Mutating a minibinder against an IPExxxVDY family protein

Our target is an IPExxxVDY family protein from Bacteroidota.

Here is the target's sequence: MKSSQKITRIQLDVKRNDRFFLYGIVSADPDYKLSLALNRKMGISLRNSSPLHLADETGIEHIFSRFSYTNHHGEIVYNLISNRSGKQFLLKKLKNVDYIFQVYYPEGDKCNSGVSSLLKGTESVNAVFFIDMETFNDKNLQFIIQ

And here is the starting minibinder: NELERLQNEKMKEFAKELFKEAKEVREKEGENSEEYKIAIDEVYYAAIDMFGLTEEEAEELRKKYQ

The two are predicted to dock like this:
Amino acid sequence: MKSSQKITRIQLDVKRNDRFFLYGIVSADPDYKLSLALNRKMGISLRNSSPLHLADETGIEHIFSRFSYTNHHGEIVYNLISNRSGKQFLLKKLKNVDYIFQVYYPEGDKCNSGVSSLLKGTESVNAVFFIDMETFNDKNLQFIIQ
Amino acid sequence: NELERLQNEKMKEFAKELFKEAKEVREKEGENSEEYKIAIDEVYYAAIDMFGLTEEEAEELRKKYQ
């Protein structure tokens, strides 16, 4: 049925997994409303950024929206990425997840342990799941951690 | 190009939706309420900072839904 070889053809310079923290978000709100709610709660400034483009097995391209913010010191990068594009999923094993929230530390600082609590307390957020990259197996993950 | 134009149009539509929501706050709480003042300022700067509208475009929307 589906082939996994397209992921290996787009092998990028893989950053260390210990610098990325991924959270699945369940929300009924559109991306721009969730982004605004996250900005209020976390004191960040997510803005519209280049979406992710992924071709399915038939070669049809699907576009997954992204809102991004880098703090003024460049120490933390935040991304809110849609897990849906029409009927397609970016991370197909997480069909109950509407958005992926990424926190990335370019300089290798440790995880901010308060992120999960902030996400759970955010208006528009119905549920939060930590995505353990050591045990989670989805080939499209490589397109999120680049 | 066409993709950039379509994206810009999409961002303008998102801004319009937020301004409509701020107008609902005005109708509910009153135009002099702190709730409305906060909502309209937040939406104005979101239009510029989140969606990339110009100050002129954001001001036009603010006046339209005021």

All structures and binding effects here are computed rather than measured, and would need confirming by experiment.

We begin with two binder mutations, Met11 to Gln and Asp49 to Asn. Met11, in the first helix, rests against the target's Asn48, and Asp49, in the second, has a backbone hydrogen bond to the target's Arg47. Together they are expected to reduce affinity sharply, so the starting design remains our baseline. The variant has no reliable predicted placement on the target, which leaves no new contacts to inspect, and we cannot assign the loss to either mutation alone.

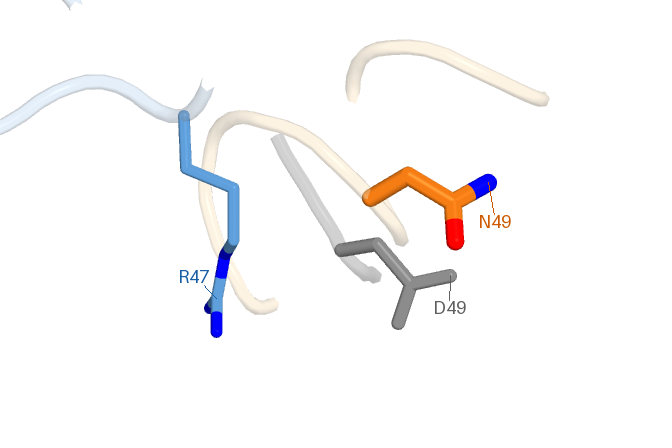
Binder Asp49 to Asn beside target Arg47, with the old side chain in gray, the new one in orange and the target in blue. Each close-up shows one of several predicted models, with close polar atoms joined by dashes; the text counts only contacts that most of the models share.

Round two changes the binder's Glu42 to Tyr. This second-helix glutamate lies against the target's Leu36 and Arg40 and forms a salt bridge with the arginine. We expect a large reduction in affinity, and keep the baseline. No dependable binding arrangement emerges. A likely reason is that tyrosine, bulky and neutral, cannot supply the negative charge that pairs with Arg40.

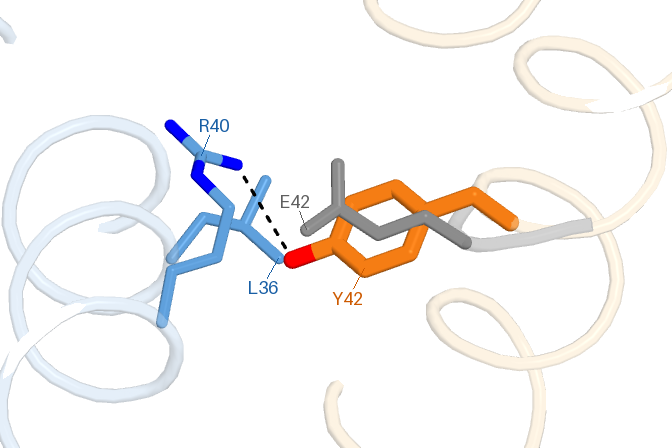
Binder Glu42 to Tyr, with target Leu36 and Arg40.

Next come Ala46 to Tyr, in the binder's second helix, and Gly52 to Thr, in the following loop. Ala46 only grazes the target's Leu36, as Gly52 does the target's Arg47. This pair is expected to reduce affinity greatly and is dropped. Where the variant sits is uncertain. Perhaps tyrosine needs more room than alanine leaves, or the loop depends on glycine's flexibility.

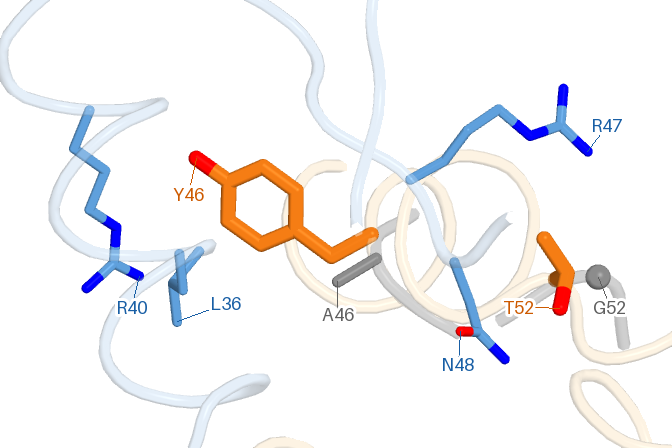
Binder Ala46 to Tyr and Gly52 to Thr, with target Leu36, Arg40, Arg47 and Asn48.

Round four makes two mutations in the binder's first helix, Gln7 to Asp and Leu18 to Ile. Gln7 hydrogen bonds to the target's Asn48, while Leu18 nestles against the target's Tyr32 and Leu36. Expected affinity is much reduced, and the baseline stands. Asp7 hardly reaches Asn48, and Ile18 keeps only Tyr32. The binder's Glu42 also parts from target Leu36, and its Met50 from target Phe67. A shorter polar side chain and a differently branched hydrophobic one may together loosen the fit.

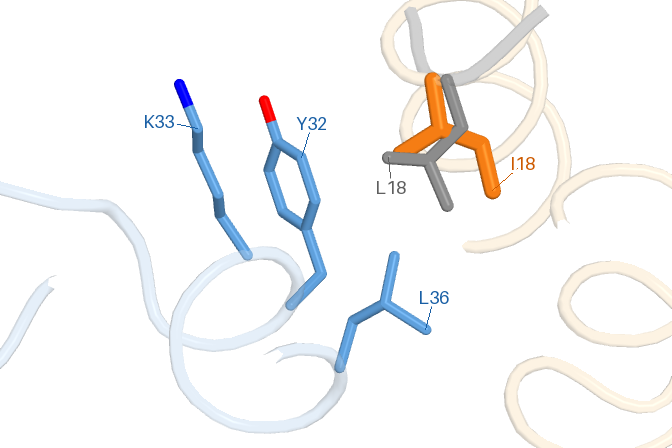
Binder Leu18 to Ile, with target Tyr32, Lys33 and Leu36.

On the same binder helix, we now take Glu17 to Met and Leu18 to Trp. Both original residues touch the target's Tyr32, and Leu18 also meets its Leu36. The expected effect is a steep reduction in affinity, so neither is kept. The complex cannot be modelled with confidence. Tryptophan may be too large here, though the loss of the glutamate could matter too.

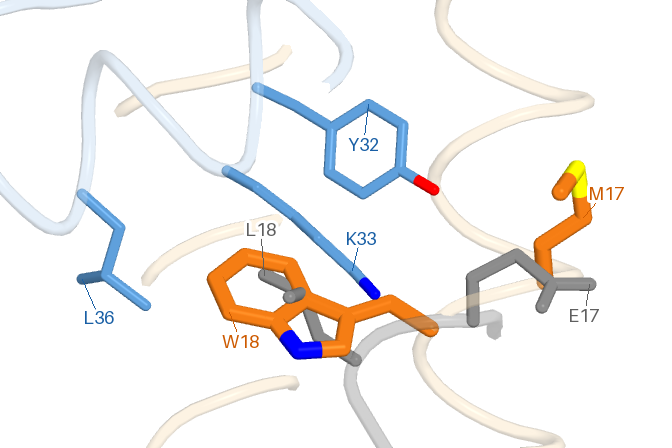
Binder Leu18 to Trp and Glu17 to Met, with target Tyr32, Lys33 and Leu36.

Round six pairs Leu3 to Glu with Met50 to Leu. The binder's Leu3, early in the first helix, has no lasting target contact. Its Met50, in the second, sits against the target's Ser35, Leu36 and Phe67, and shares a backbone hydrogen bond with target Asn48. These mutations are expected to enhance affinity, and both enter the baseline.

Leu50 keeps the same packing partners, though that backbone bond drops out, and the binder shifts. Its Met11 moves from target Asn48 to Tyr32, and its Phe14 gains target Lys33 and Leu36. Meanwhile, binder Gln7 lets go of Asn48, and binder Glu17 of Tyr32. Leucine, hydrophobic but less flexible than methionine, may seat the binder better, but we cannot separate its effect from that of Glu3.

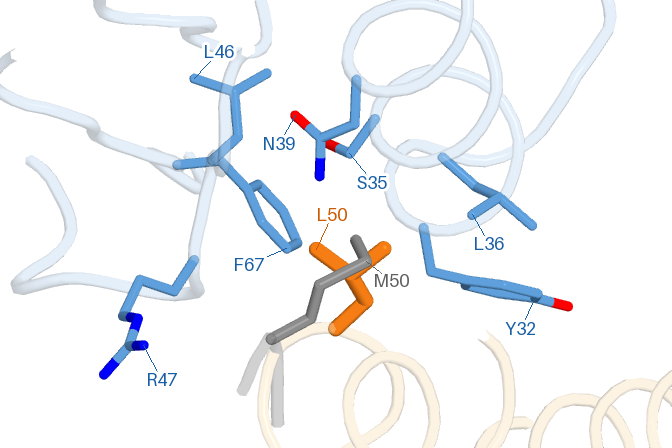
Binder Met50 to Leu, among target residues including Ser35, Leu36 and Phe67.

Now consider Phe14 to His and Phe51 to Ala. The binder's Phe14, on the first helix, contacts the target's Tyr32, Lys33 and Leu36, and its Phe51 meets Tyr32 from the second. Affinity is expected to be greatly reduced, so both phenylalanines stay. The variant finds no convincing position, plausibly because a more polar ring and a mere methyl group leave Tyr32 with too little hydrophobic cover.

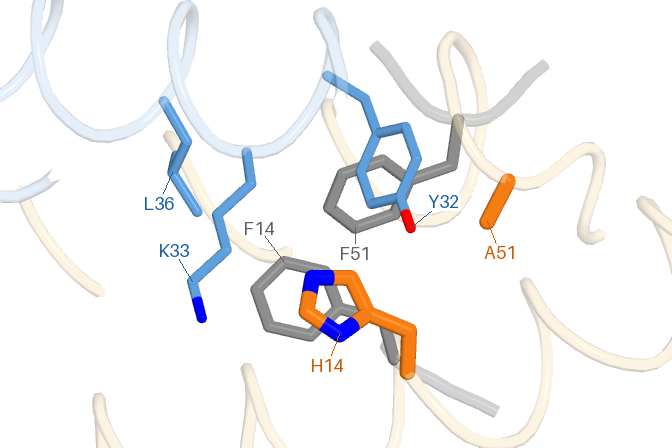
Binder Phe14 to His and Phe51 to Ala, with target Tyr32, Lys33 and Leu36.

Round eight takes the binder's Glu42 to Arg. In this baseline, the glutamate lies along the target's Arg40 and pairs with its charge. The reversal is expected to reduce affinity severely and is set aside. We get no trustworthy view of new contacts, but two arginines would probably repel where opposite charges attracted.

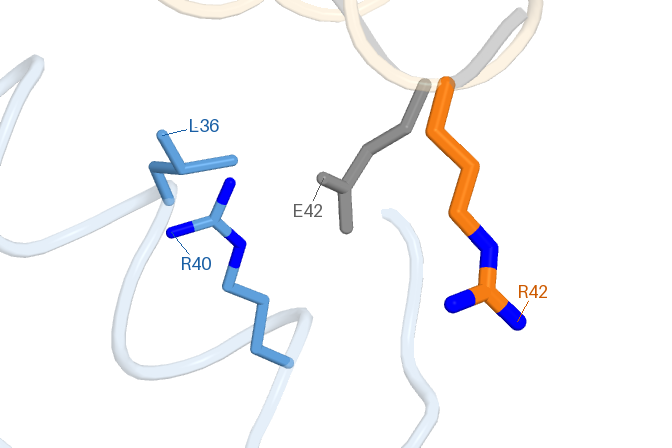
Binder Glu42 to Arg, laid onto the earlier design's pose, with target Leu36 and Arg40.

Then we have Leu18 to Met with Asp49 to Val. The binder's Leu18 touches target Leu36. Its Asp49 now leans on target Arg47, forms a salt bridge with it, and bonds backbone to backbone with target Asn48. We expect much reduced affinity, and the baseline holds. The binding arrangement is unresolved. Valine offers arginine no polar partner and suits helices rather poorly, which may explain the loss, although methionine could share the blame.

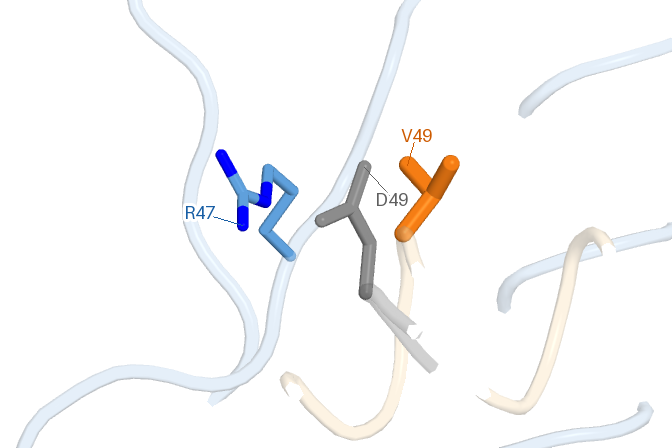
Binder Asp49 to Val beside target Arg47.

Round ten changes the binder's Gln7 to Arg. Since the shift, this glutamine has had no consistent partner on the target. The mutation is expected to enhance affinity, so we carry it forward. Arg7 forms a salt bridge with the target's Asp31. With no other mutation present, the gain belongs to this one, most likely because a long, positive side chain reaches a previously unused negative charge.

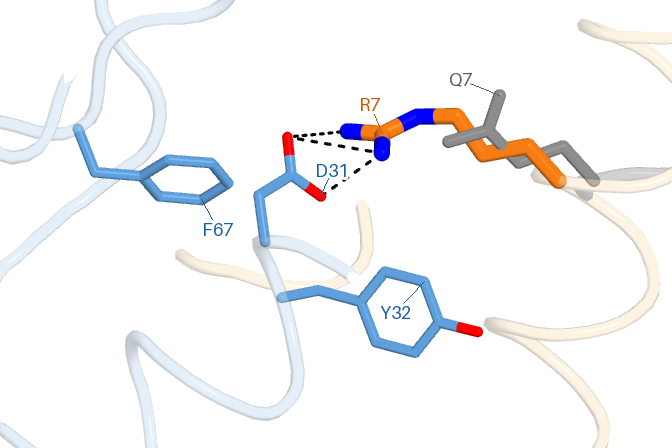
Binder Gln7 to Arg, with target Asp31, Tyr32 and Phe67.

Farther along the binder's first helix, we try Val25 to Leu, at a position without regular target contact. Expected affinity is essentially unchanged, and the baseline keeps valine. Leucine does not engage the target either, so its extra carbon presumably adds nothing to the interface.

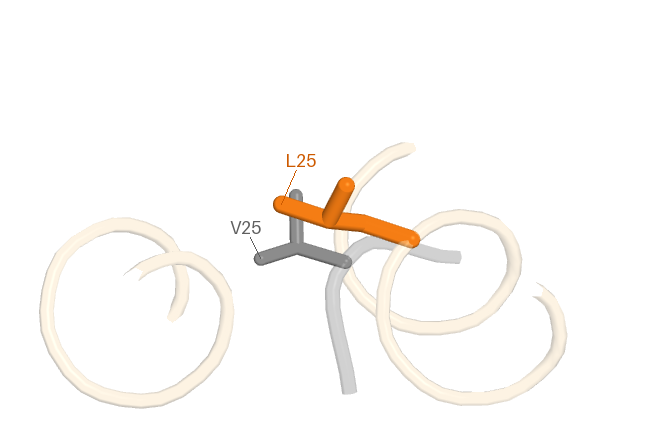
Binder Val25 to Leu, with no target residue near enough to draw.

Round twelve combines Glu42 to Asp with Leu50 to Tyr. The binder's Glu42 holds the salt bridge to target Arg40, and its Leu50 fits against target Ser35, Leu36 and Phe67. The combination is expected to reduce affinity substantially, and we leave it behind. No reliable complex is predicted. Aspartate keeps the charge but may lack the reach, and tyrosine may crowd the space leucine fills.

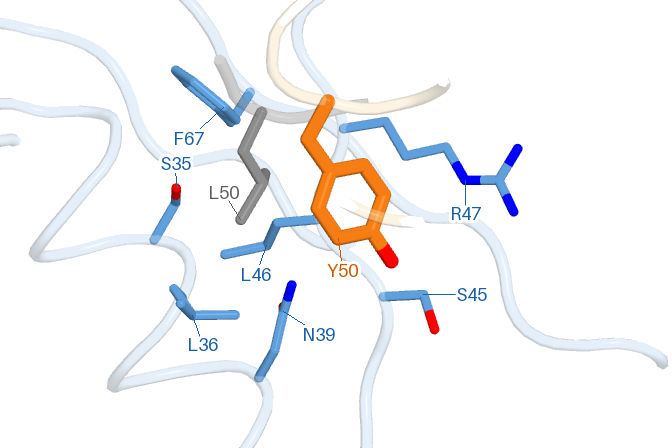
Binder Leu50 to Tyr, among target residues including Ser35, Leu36 and Phe67.

Back on the binder's first helix come Arg7 to Asn and Lys10 to Glu. Arg7 pairs with the target's Asp31, while Lys10 just brushes its Tyr32. A large reduction in affinity is expected, so the baseline stays. Asn7 has no stable target contact, and Glu10 still only skims Tyr32. The missing salt bridge is the simplest explanation, though the charge reversal at position 10 may contribute.

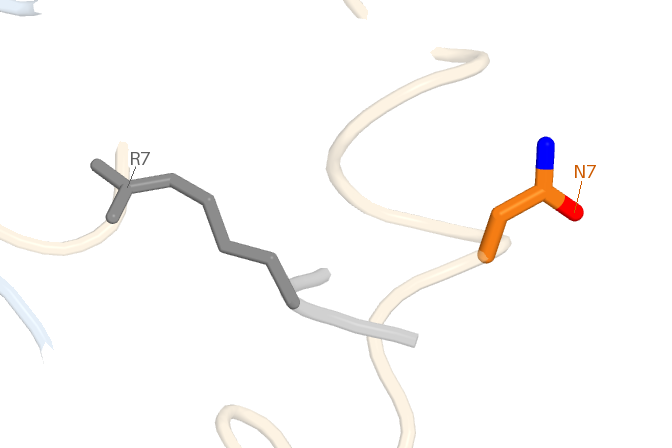
Binder Arg7 to Asn, with the old binder laid onto the new pose and no target residue near enough to draw.

Round fourteen takes the binder's Lys10 to Tyr and Leu50 to Glu. The lysine is at the fringe of target Tyr32, and the leucine is tucked against target Ser35, Leu36 and Phe67. We expect this to reduce affinity drastically, and keep neither. The binder cannot be placed with any certainty. Burying a charge against leucine and phenylalanine is costly, which makes Glu50 the likelier cause.

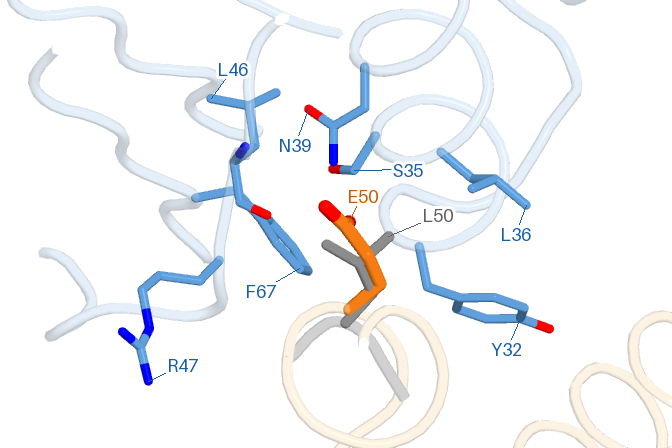
Binder Leu50 to Glu, laid onto the earlier design's pose, with target residues including Ser35, Leu36 and Phe67.

Starting from those same binder residues and contacts, we next take Lys10 to His and Leu50 to Arg. Again, expected affinity is sharply reduced and the baseline is retained. No clear binding arrangement appears. The patch around position 50 seems to dislike either charge, although position 10 changes in both rounds, so this remains an inference.

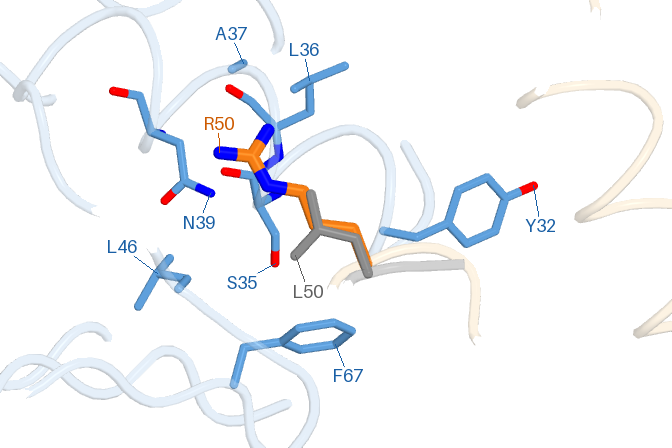
Binder Leu50 to Arg, laid onto the earlier design's pose, with target residues including Ser35, Leu36 and Phe67.

Round sixteen makes Asp49 to Asn on its own. This binder aspartate rests on the target's Arg47 in a salt bridge, and its backbone bonds to that of target Asn48. The mutation is expected to enhance affinity and joins the baseline.

Asn49 keeps the packing and the backbone bond, and trades the salt bridge for a hydrogen bond to Arg47. Elsewhere, binder Glu42 regains target Leu36, and binder Tyr45 settles against target Ser45, hydrogen bonding to its backbone. A neutral amide may let this helix lie more snugly along the target's loop. Recall that this mutation is part of the losing pair in round one: the difference may lie in Met11 to Gln, or in how the baseline has changed since.

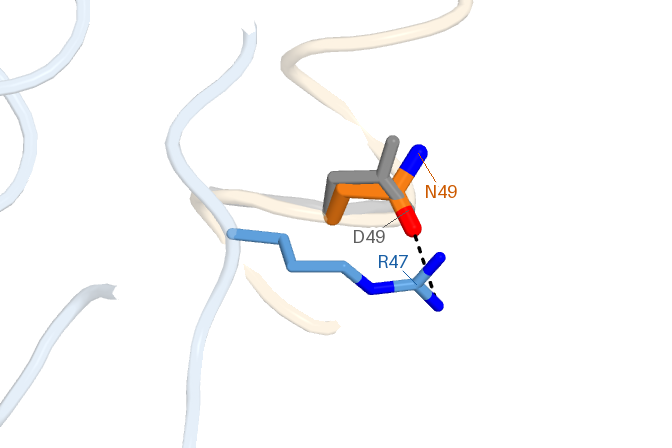
Binder Asp49 to Asn beside target Arg47.

We move to Ile38 to Gly and Ala47 to Ser, both in the binder's second helix and neither in sustained contact with the target. Affinity is expected to stay about level, and the pair is not adopted. The new residues make no lasting target contact either. Binder Leu18 and Glu42 lose target Leu36, and binder Tyr45 loses its hydrogen bond to target Ser45, so the contacts do not explain the even result.

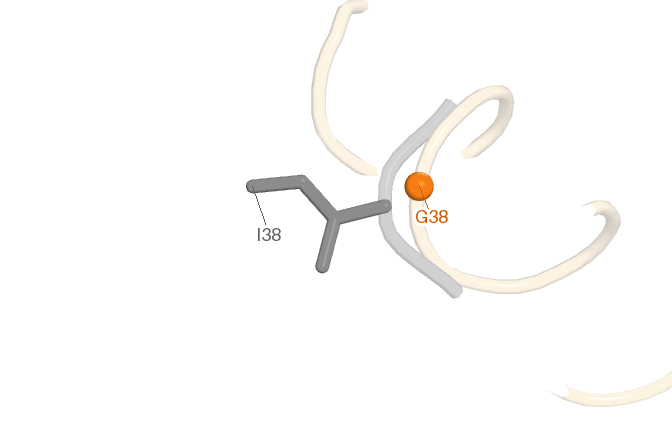
Binder Ile38 to Gly, with no target residue close enough to show.

Round eighteen changes Glu9 to Lys, where the binder's first helix has no steady hold on the target. We expect no appreciable change in affinity, and keep the glutamate. Lysine finds no partner either, which is probably why this charge reversal matters so little.

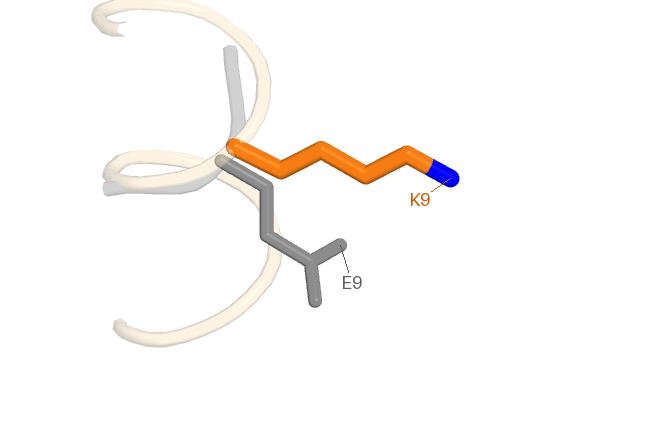
Binder Glu9 to Lys, with no target residue close enough to show.

The best design, then, is the baseline from round sixteen, carrying Leu3 to Glu, Gln7 to Arg, Asp49 to Asn and Met50 to Leu. Together these are expected to enhance affinity greatly over the start, and the interface is predicted with confidence.

Here is its sequence: NEEERLRNEKMKEFAKELFKEAKEVREKEGENSEEYKIAIDEVYYAAINLFGLTEEEAEELRKKYQ

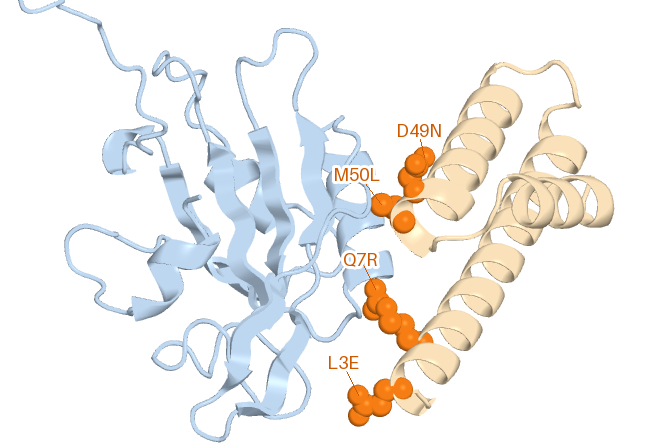
The whole final complex, with the target in pale blue, the binder in pale orange and side chains that differ from the start as orange spheres.

So what does this target want? The predictions favor hydrophobic cover for its Tyr32, Leu36 and Phe67. The binder's Met11, Phe14 and Phe51 meet Tyr32, its Phe14 and Leu18 meet Leu36, and a medium-sized, nonpolar Leu50 fits against target Ser35, Leu36 and Phe67.

Around that core, they favor long, oppositely charged partners: binder Arg7 for target Asp31, and binder Glu42 for target Arg40. Along the target's loop they favor neutral hydrogen bonding, with binder Tyr45 reaching the backbone of target Ser45 and Leu46, binder Asn49 engaging target Arg47, and both Asn49 and Leu50 making backbone bonds with target Asn48.

The clearest thing to avoid is replacing the binder's Glu42 with an aromatic or positive residue. With less certainty, since the mutations come in pairs, the predictions also disfavor charge or a large ring at binder position 50, bulk at 46, valine at 49, short polar residues at 7, and giving up Leu18 or the two interface phenylalanines.